Engineer: The target is Immunity protein 45 of a polymorphic toxin system, from Cupriavidus: MMKIRKLLDIRERSIRYGSVFRVLGKWPYEPLVDFLLVYSPGCDRKSNLVVSTGHKAGLIMERLPLESSLEHGANGISTKWAISNWDEWIYPDCPIEDVFVID

The starting binder is an antibody Fv: VH: EVQLVESGAEVKKPGSSVKVSCMASGGTIIFDIVSWVRQAPGQGLEWMGGIFVIYGTTNYAQKFQGRVTITADASTSTVYMELSSLRSEDTAVYYCARKDPLGRDRGLIYALDVWGQGTTVTVSS VL: QSALTQPASLSGSPGQSITISCSGSSSDIGDNNFVSWYQQHPGKAPKLIIYDVSKRASGVSDRLSGSKSGTTASLTISGLQAEDEADYYCSSLITWIHVVFGGGTKLTVL

The predicted pose of the binder on its target:
Amino acid sequence: MMKIRKLLDIRERSIRYGSVFRVLGKWPYEPLVDFLLVYSPGCDRKSNLVVSTGHKAGLIMERLPLESSLEHGANGISTKWAISNWDEWIYPDCPIEDVFVID
Amino acid sequence: EVQLVESGAEVKKPGSSVKVSCMASGGTIIFDIVSWVRQAPGQGLEWMGGIFVIYGTTNYAQKFQGRVTITADASTSTVYMELSSLRSEDTAVYYCARKDPLGRDRGLIYALDVWGQGTTVTVSS
Amino acid sequence: QSALTQPASLSGSPGQSITISCSGSSSDIGDNNFVSWYQQHPGKAPKLIIYDVSKRASGVSDRLSGSKSGTTASLTISGLQAEDEADYYCSSLITWIHVVFGGGTKLTVL
Repeated sequence: MMKIRKLLDIRERSIRYGSVFRVLGKWPYEPLVDFLLVYSPGCDRKSNLVVSTGHKAGLIMERLPLESSLEHGANGISTKWAISNWDEWIYPDCPIEDVFVID
Repeated sequence: EVQLVESGAEVKKPGSSVKVSCMASGGTIIFDIVSWVRQAPGQGLEWMGGIFVIYGTTNYAQKFQGRVTITADASTSTVYMELSSLRSEDTAVYYCARKDPLGRDRGLIYALDVWGQGTTVTVSS
Repeated sequence: QSALTQPASLSGSPGQSITISCSGSSSDIGDNNFVSWYQQHPGKAPKLIIYDVSKRASGVSDRLSGSKSGTTASLTISGLQAEDEADYYCSSLITWIHVVFGGGTKLTVL
């Protein structure tokens, strides 16, 4: 069963690859947009966000910096990093309090 | 496959209130946008208001502002519409209908694609 | 927001084509591609038939088509059949939540 939680309510140290950030979109586009967290082997920046729904589905929306990963190889990105860097690196058009994670 | 099941018919006196429920089965509506649409006998469809369920954000038609309240219980995938200060002209069938907010490409439907069966509310003395 | 205008009734004979108009403001129809059409048979809930101006909902006959020109959207039914006798409503999204409907058109097949 998939868990749906506000990003700000997540207590785990990492958000795993395959998790979805569901964010508030902007009129006149889709009301909600999903960013799929993927692992990209063979790339310098291995953690990527891909738009997985709506009219921009398939777009690599962001290639995350190495700082997004925990030092000893969690299968995902740091929760603390994602929260602290949401506005700079991920999607400032959606207020962080309106972001959901589905895993 | 989501289906919307509305509560049963109501007979109400003028001045009272009615609360109609709309529950999802075969799926969830917690991320959906749900509208309430009514239809008086022999009349057309009239949008009353809607709710973006997960955020609780509502919008009401000006005609009903102050008399209608739309709420949701995300844990039960149920949306409610309460109409107060009932008059005989509020006699109608009340439908809930939903819109999928994700806009899945090649299946993108920005429209009310799933409707409840309708709830008849009769207001008489 | 403004009401969408439809003819109150139309009629046609089996095999003919008919077109139902839906006129609105530039913001409701002209610049807005979130135009939908609903079919309602007596005693039944409305059923989505056309969305995004011209896209058919699943299971809807290709005899039904939608279009838009200027501030008027149109639903065309070709090869008119008895089962097409119903009420038809156009609709537009004003915002993600706010929806407006036309007054409806009663289509009679004679």

Where do they meet?

Analyst: Around the target's loop from Lys26 to Pro31 and neighboring strand residues, including Arg22, Leu32 and Phe100. All structures and outcomes here are computed predictions, not measurements. Numbering is sequential along each chain. Binder residues are marked heavy-chain or light-chain, and unmarked residues are the target's. Each round is compared with the reference, the best design so far.

Engineer: Heavy-chain Pro101 in CDR-H3 rests on Pro31 and Leu32, with a backbone-to-backbone hydrogen bond to Leu32. Which way does P101E move binding?

Analyst: Sharply downward, in the prediction. No reliable pose emerges, but glutamate probably loosens a backbone that proline holds in shape, while bringing charge to a nonpolar patch.

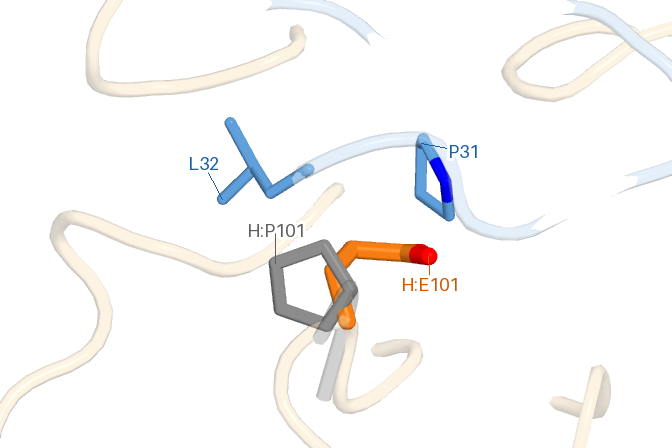
Heavy-chain P101E near Pro31 and Leu32, with the old side chain gray, the new one orange and target residues blue. Dashes in these pictures mark polar contacts in a single prediction; the description keeps to bonds found in a majority of the models.

Engineer: Heavy-chain Phe52 in CDR-H2 touches Leu24, Pro31 and Leu32. Does F52G raise, lower or preserve binding?

Analyst: It greatly lowers predicted binding, and the binder's placement becomes uncertain. Removing the ring likely leaves a hole against these hydrophobic residues.

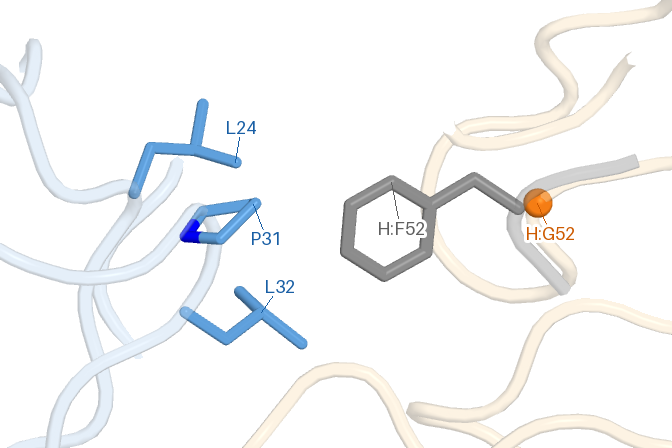
Heavy-chain F52G beside Leu24, Pro31 and Leu32.

Engineer: Heavy-chain Gly103 in CDR-H3 grazes Gly54. Briefly, G103Y and binding?

Analyst: It impairs predicted binding. Tyrosine reaches Glu30, Thr53 and Gly54, but heavy-chain Ile33 leaves Pro31 and heavy-chain Tyr55 leaves Leu32. The added bulk may shift the binder off existing contacts.

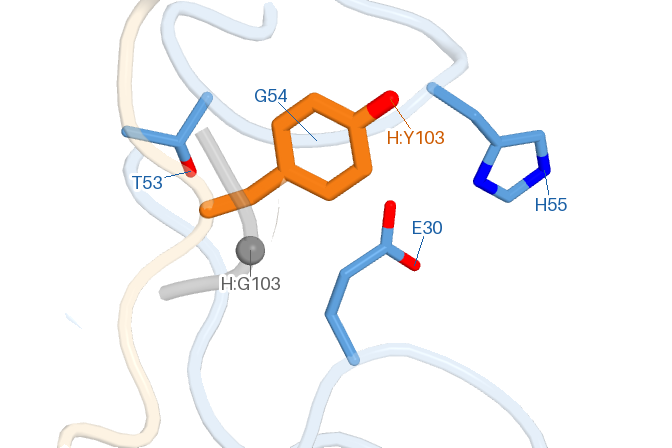
Heavy-chain G103Y with Glu30, Thr53, Gly54 and His55.

Engineer: Heavy-chain Phe31 in CDR-H1 lies against Ile4, Arg22, Leu32 and Phe100. Does F31H make a weaker binder?

Analyst: Yes, it is predicted to be much weaker, with no dependable pose. The smaller, more polar histidine probably covers this largely hydrophobic surface poorly.

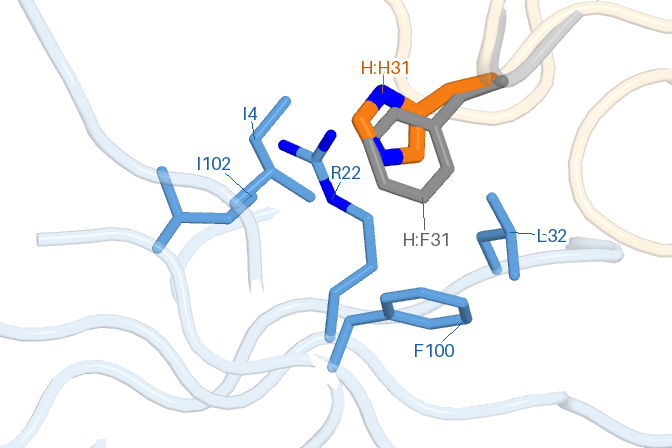
Heavy-chain F31H laid onto the earlier design's pose, with Ile4, Arg22, Leu32, Phe100 and Ile102.

Engineer: Light-chain Trp96 in CDR-L3 spans Trp27, Tyr29, Glu30 and Pro31, and hydrogen-bonds to Tyr29's backbone. Does W96T disrupt association?

Analyst: Yes, modelled association suffers severely. The new contacts are uncertain, but threonine seems far too small to replace a broad ring along this loop.

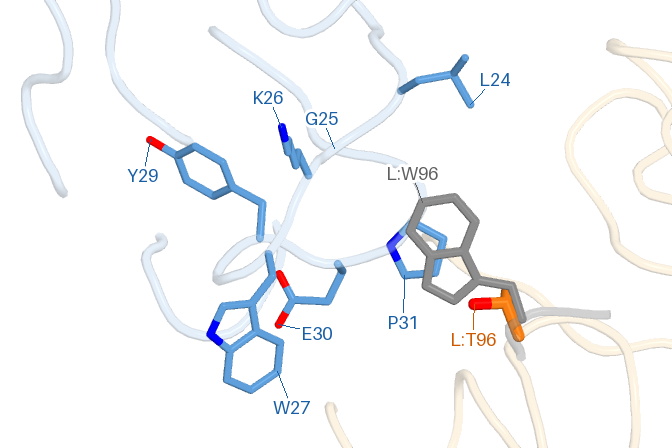
Light-chain W96T with Trp27, Tyr29, Glu30, Pro31 and their neighbors.

Engineer: Back to heavy-chain Phe52, on Leu24, Pro31 and Leu32. In which direction does F52Y take binding?

Analyst: Predicted binding falls steeply, leaving no trustworthy pose. Tyrosine adds only a hydroxyl, which may lack room or a polar partner. Together with glycine, this suggests a snug, nonpolar fit.

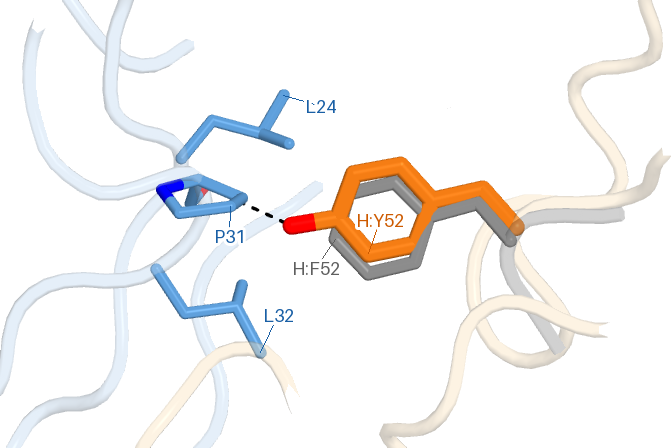
Heavy-chain F52Y beside Leu24, Pro31 and Leu32.

Engineer: Heavy-chain Leu102 in CDR-H3 contacts Arg22 and Leu32. Consider L102W: is binding raised, lowered or preserved?

Analyst: Lowered, as computed. Tryptophan keeps those partners, but heavy-chain Tyr110 loses Glu30. Accommodating the larger ring may displace other parts of CDR-H3.

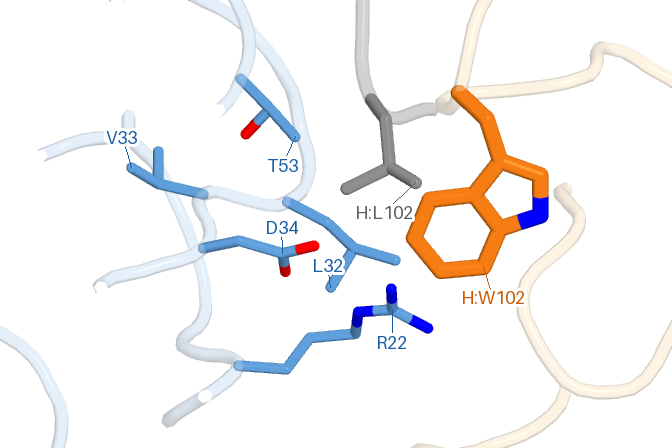
Heavy-chain L102W with Arg22, Leu32, Val33, Asp34 and Thr53.

Engineer: Heavy-chain Tyr110 in CDR-H3 leans on Glu30. What does Y110H do to binding?

Analyst: It improves predicted binding and joins the reference. Histidine only brushes Pro28, while heavy-chain Ile109 now meets Glu30 and heavy-chain Arg104 approaches the like-charged Arg22. A smaller ring may let CDR-H3 settle better, though these contacts don't clearly explain the gain.

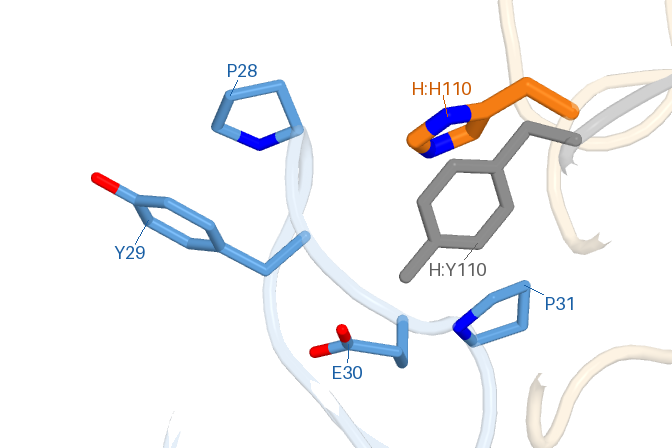
Heavy-chain Y110H with Pro28, Tyr29, Glu30 and Pro31.

Engineer: Light-chain Phe34 in CDR-L1 sits against Trp27 and Pro28. Does F34W weaken the binder?

Analyst: No, predicted binding is about the same, and the reference keeps phenylalanine. Tryptophan retains Pro28 but loses Trp27, while light-chain Asn32 picks up Pro28. The changes may offset each other.

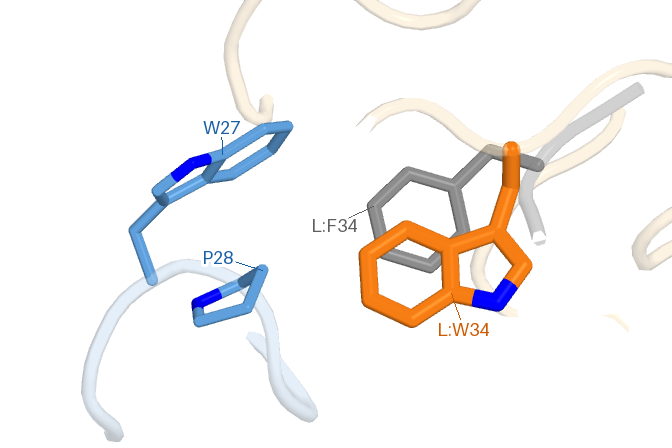
Light-chain F34W beside Trp27 and Pro28.

Engineer: In this reference, heavy-chain Leu102 touches Arg22, Leu32, Val33 and Thr53. Does L102H disrupt association?

Analyst: Yes, strongly, in the prediction. Histidine hydrogen-bonds to Arg22 and Asp34 and still touches Leu32, and heavy-chain Arg104 gains a salt bridge to Asp34. However, the Val33 and Thr53 contacts vanish, and light-chain Phe34 loses Trp27. With the tryptophan result, this suggests that leucine's aliphatic shape matters more than added polar bonds.

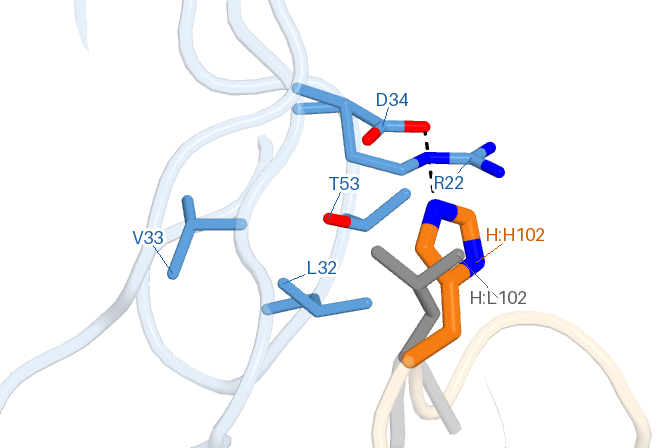
Heavy-chain L102H with Arg22, Leu32, Val33, Asp34 and Thr53.

Engineer: Heavy-chain Ile54 in CDR-H2 rests on Phe100. Which way does binding go with I54Y?

Analyst: Far downward, as modelled. Tyrosine still meets Phe100, but light-chain Phe34 loses Trp27, and light-chain Trp96 shifts its packing and loses its hydrogen bond to Tyr29. The bulkier side chain may tilt the whole binder.

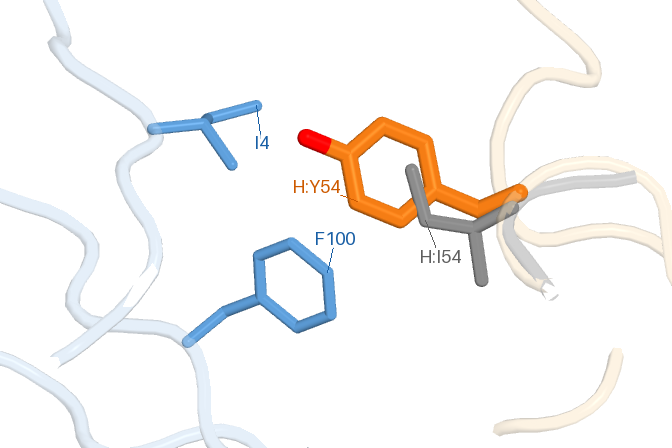
Heavy-chain I54Y beside Ile4 and Phe100.

Engineer: Return to light-chain Phe34, against Trp27 and Pro28. Does F34H raise, lower or preserve binding?

Analyst: It raises predicted binding and is carried forward with heavy-chain Y110H. Histidine keeps both partners and adds a hydrogen bond to Pro28's backbone. That combination, which neither phenylalanine nor tryptophan shows, probably explains the gain. Elsewhere, light-chain Asn32 reaches Pro28, heavy-chain Leu108 replaces heavy-chain Ile109 on Glu30, and heavy-chain Phe52 loses Leu24.

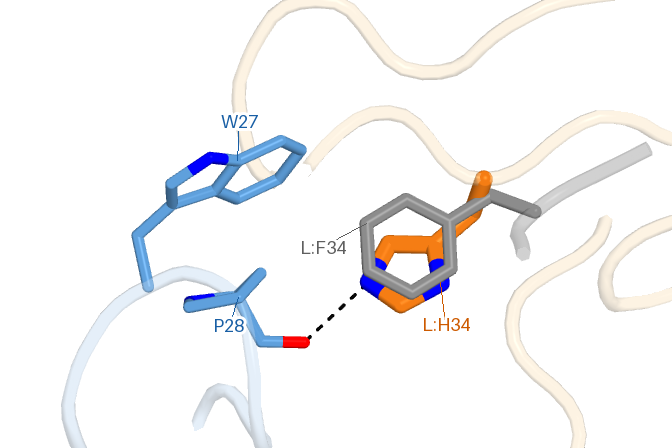
Light-chain F34H beside Trp27 and Pro28.

Engineer: Light-chain Leu93 in CDR-L3 lies against Trp27. Briefly, L93Q and binding?

Analyst: It impairs computed binding. Glutamine hardly reaches Trp27, and its polar amide is probably a poorer partner for the ring.

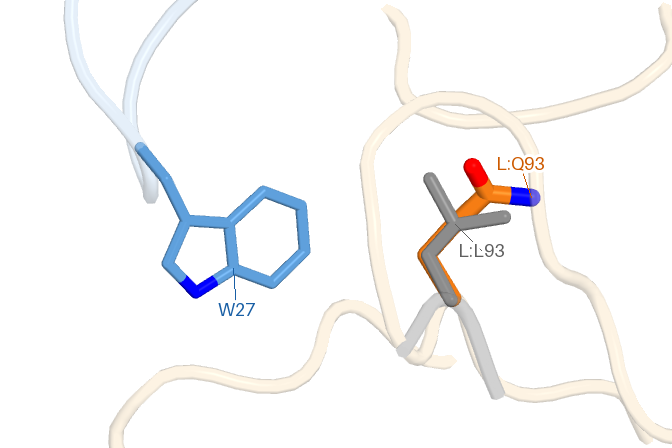
Light-chain L93Q beside Trp27.

Engineer: Light-chain Asn32 in CDR-L1 now touches Pro28. Does N32W make the binder weaker?

Analyst: Yes, weaker in the prediction. Tryptophan touches Pro28 too and finds no new partner, so the contacts leave the decline unexplained.

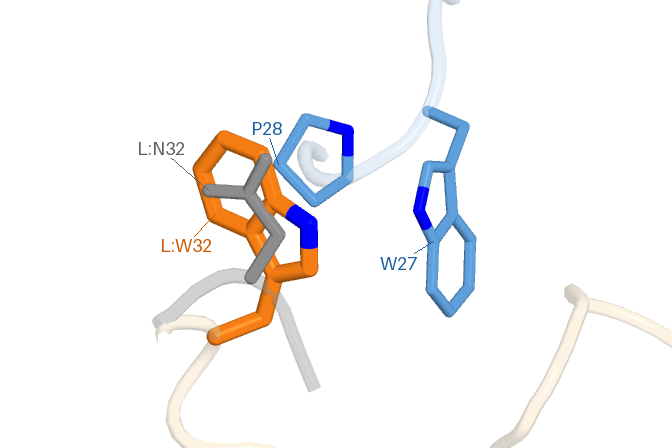
Light-chain N32W beside Trp27 and Pro28.

Engineer: Light-chain Trp96 now covers the stretch from Trp27 through Pro31. Does W96Y disrupt association?

Analyst: Yes, predicted association weakens. Tyrosine hydrogen-bonds to the backbones of Lys26, Trp27, Tyr29 and Glu30 and keeps most of the packing, but loses Pro28. Those bonds apparently don't make up for the smaller ring.

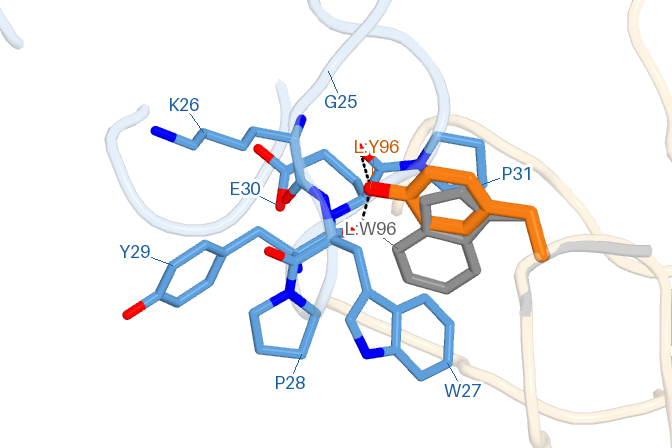
Light-chain W96Y along the target's Gly25 to Pro31.

Engineer: Take the same light-chain Trp96, covering Trp27 through Pro31. In which direction does W96R move binding?

Analyst: Steeply downward, as computed. Arginine retains only Pro31, which heavy-chain Ile33 and heavy-chain Phe52 both lose, although the latter regains Leu24. The mutations here suggest a need for broad aromatic surface, which tyrosine partly supplies and threonine and arginine do not.

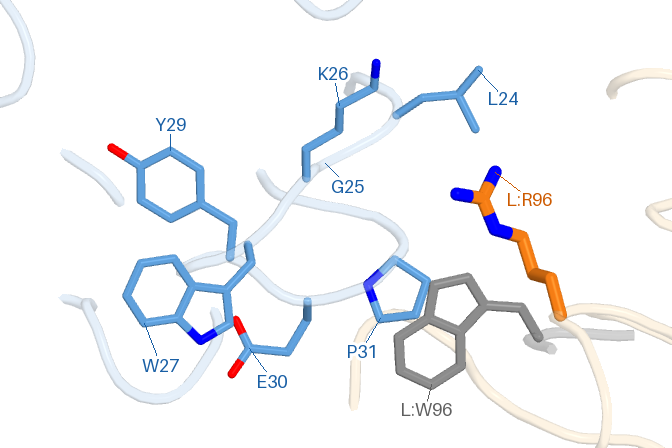
Light-chain W96R with Trp27, Tyr29, Glu30, Pro31 and their neighbors.

Engineer: Light-chain Thr95 in CDR-L3 just skims Trp27. Does T95W raise, lower or preserve binding?

Analyst: It lowers predicted binding greatly. Without a reliable pose the cause is unclear, though a large ring may crowd the neighboring light-chain Trp96.

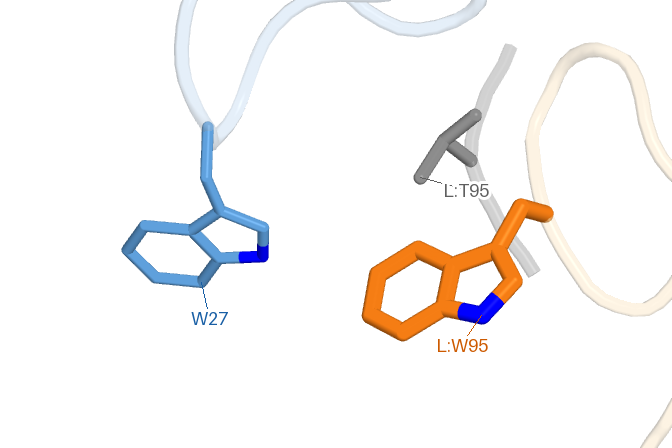
Light-chain T95W beside Trp27.

Engineer: Which design comes out best overall?

Analyst: The one with heavy-chain Y110H + light-chain F34H: VH: EVQLVESGAEVKKPGSSVKVSCMASGGTIIFDIVSWVRQAPGQGLEWMGGIFVIYGTTNYAQKFQGRVTITADASTSTVYMELSSLRSEDTAVYYCARKDPLGRDRGLIHALDVWGQGTTVTVSS VL: QSALTQPASLSGSPGQSITISCSGSSSDIGDNNHVSWYQQHPGKAPKLIIYDVSKRASGVSDRLSGSKSGTTASLTISGLQAEDEADYYCSSLITWIHVVFGGGTKLTVL

It is predicted to bind far better than the start, with a confidently modelled interface. In that complex, heavy-chain His110 hydrogen-bonds to Tyr29's backbone and light-chain His34 to Pro28's. Heavy-chain Arg104 forms a salt bridge with Asp34 while remaining near Arg22.

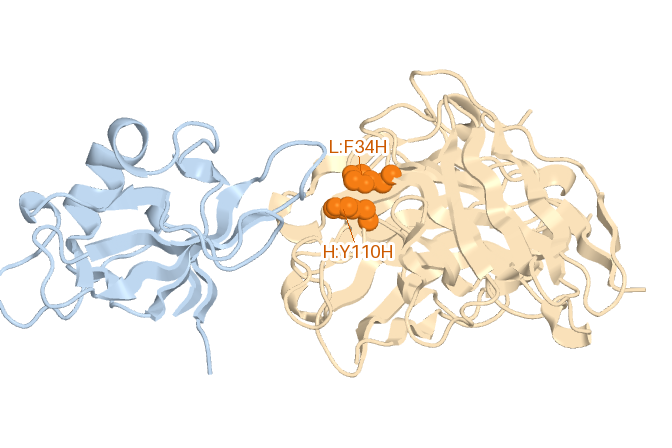
The whole final complex, with the target pale blue, the binder pale orange, and heavy-chain Y110H + light-chain F34H as orange spheres.

Engineer: So what does this target want from a binder?

Analyst: The predictions favor closely fitted nonpolar side chains over Pro31, Leu32 and Phe100: phenylalanine at heavy-chain 31 and 52, aliphatic residues at heavy-chain 54 and 102, and proline with its backbone hydrogen bond at heavy-chain 101. Along the Trp27 loop, they favor tryptophan at light-chain 96 and leucine at light-chain 93, with compact histidines at light-chain 34 and heavy-chain 110 bonding to the target's backbone.

They disfavor making those nonpolar positions more polar or charged, even when new hydrogen bonds appear. They also disfavor large rings at heavy-chain 54, 102 and 103, or at light-chain 32 and 95.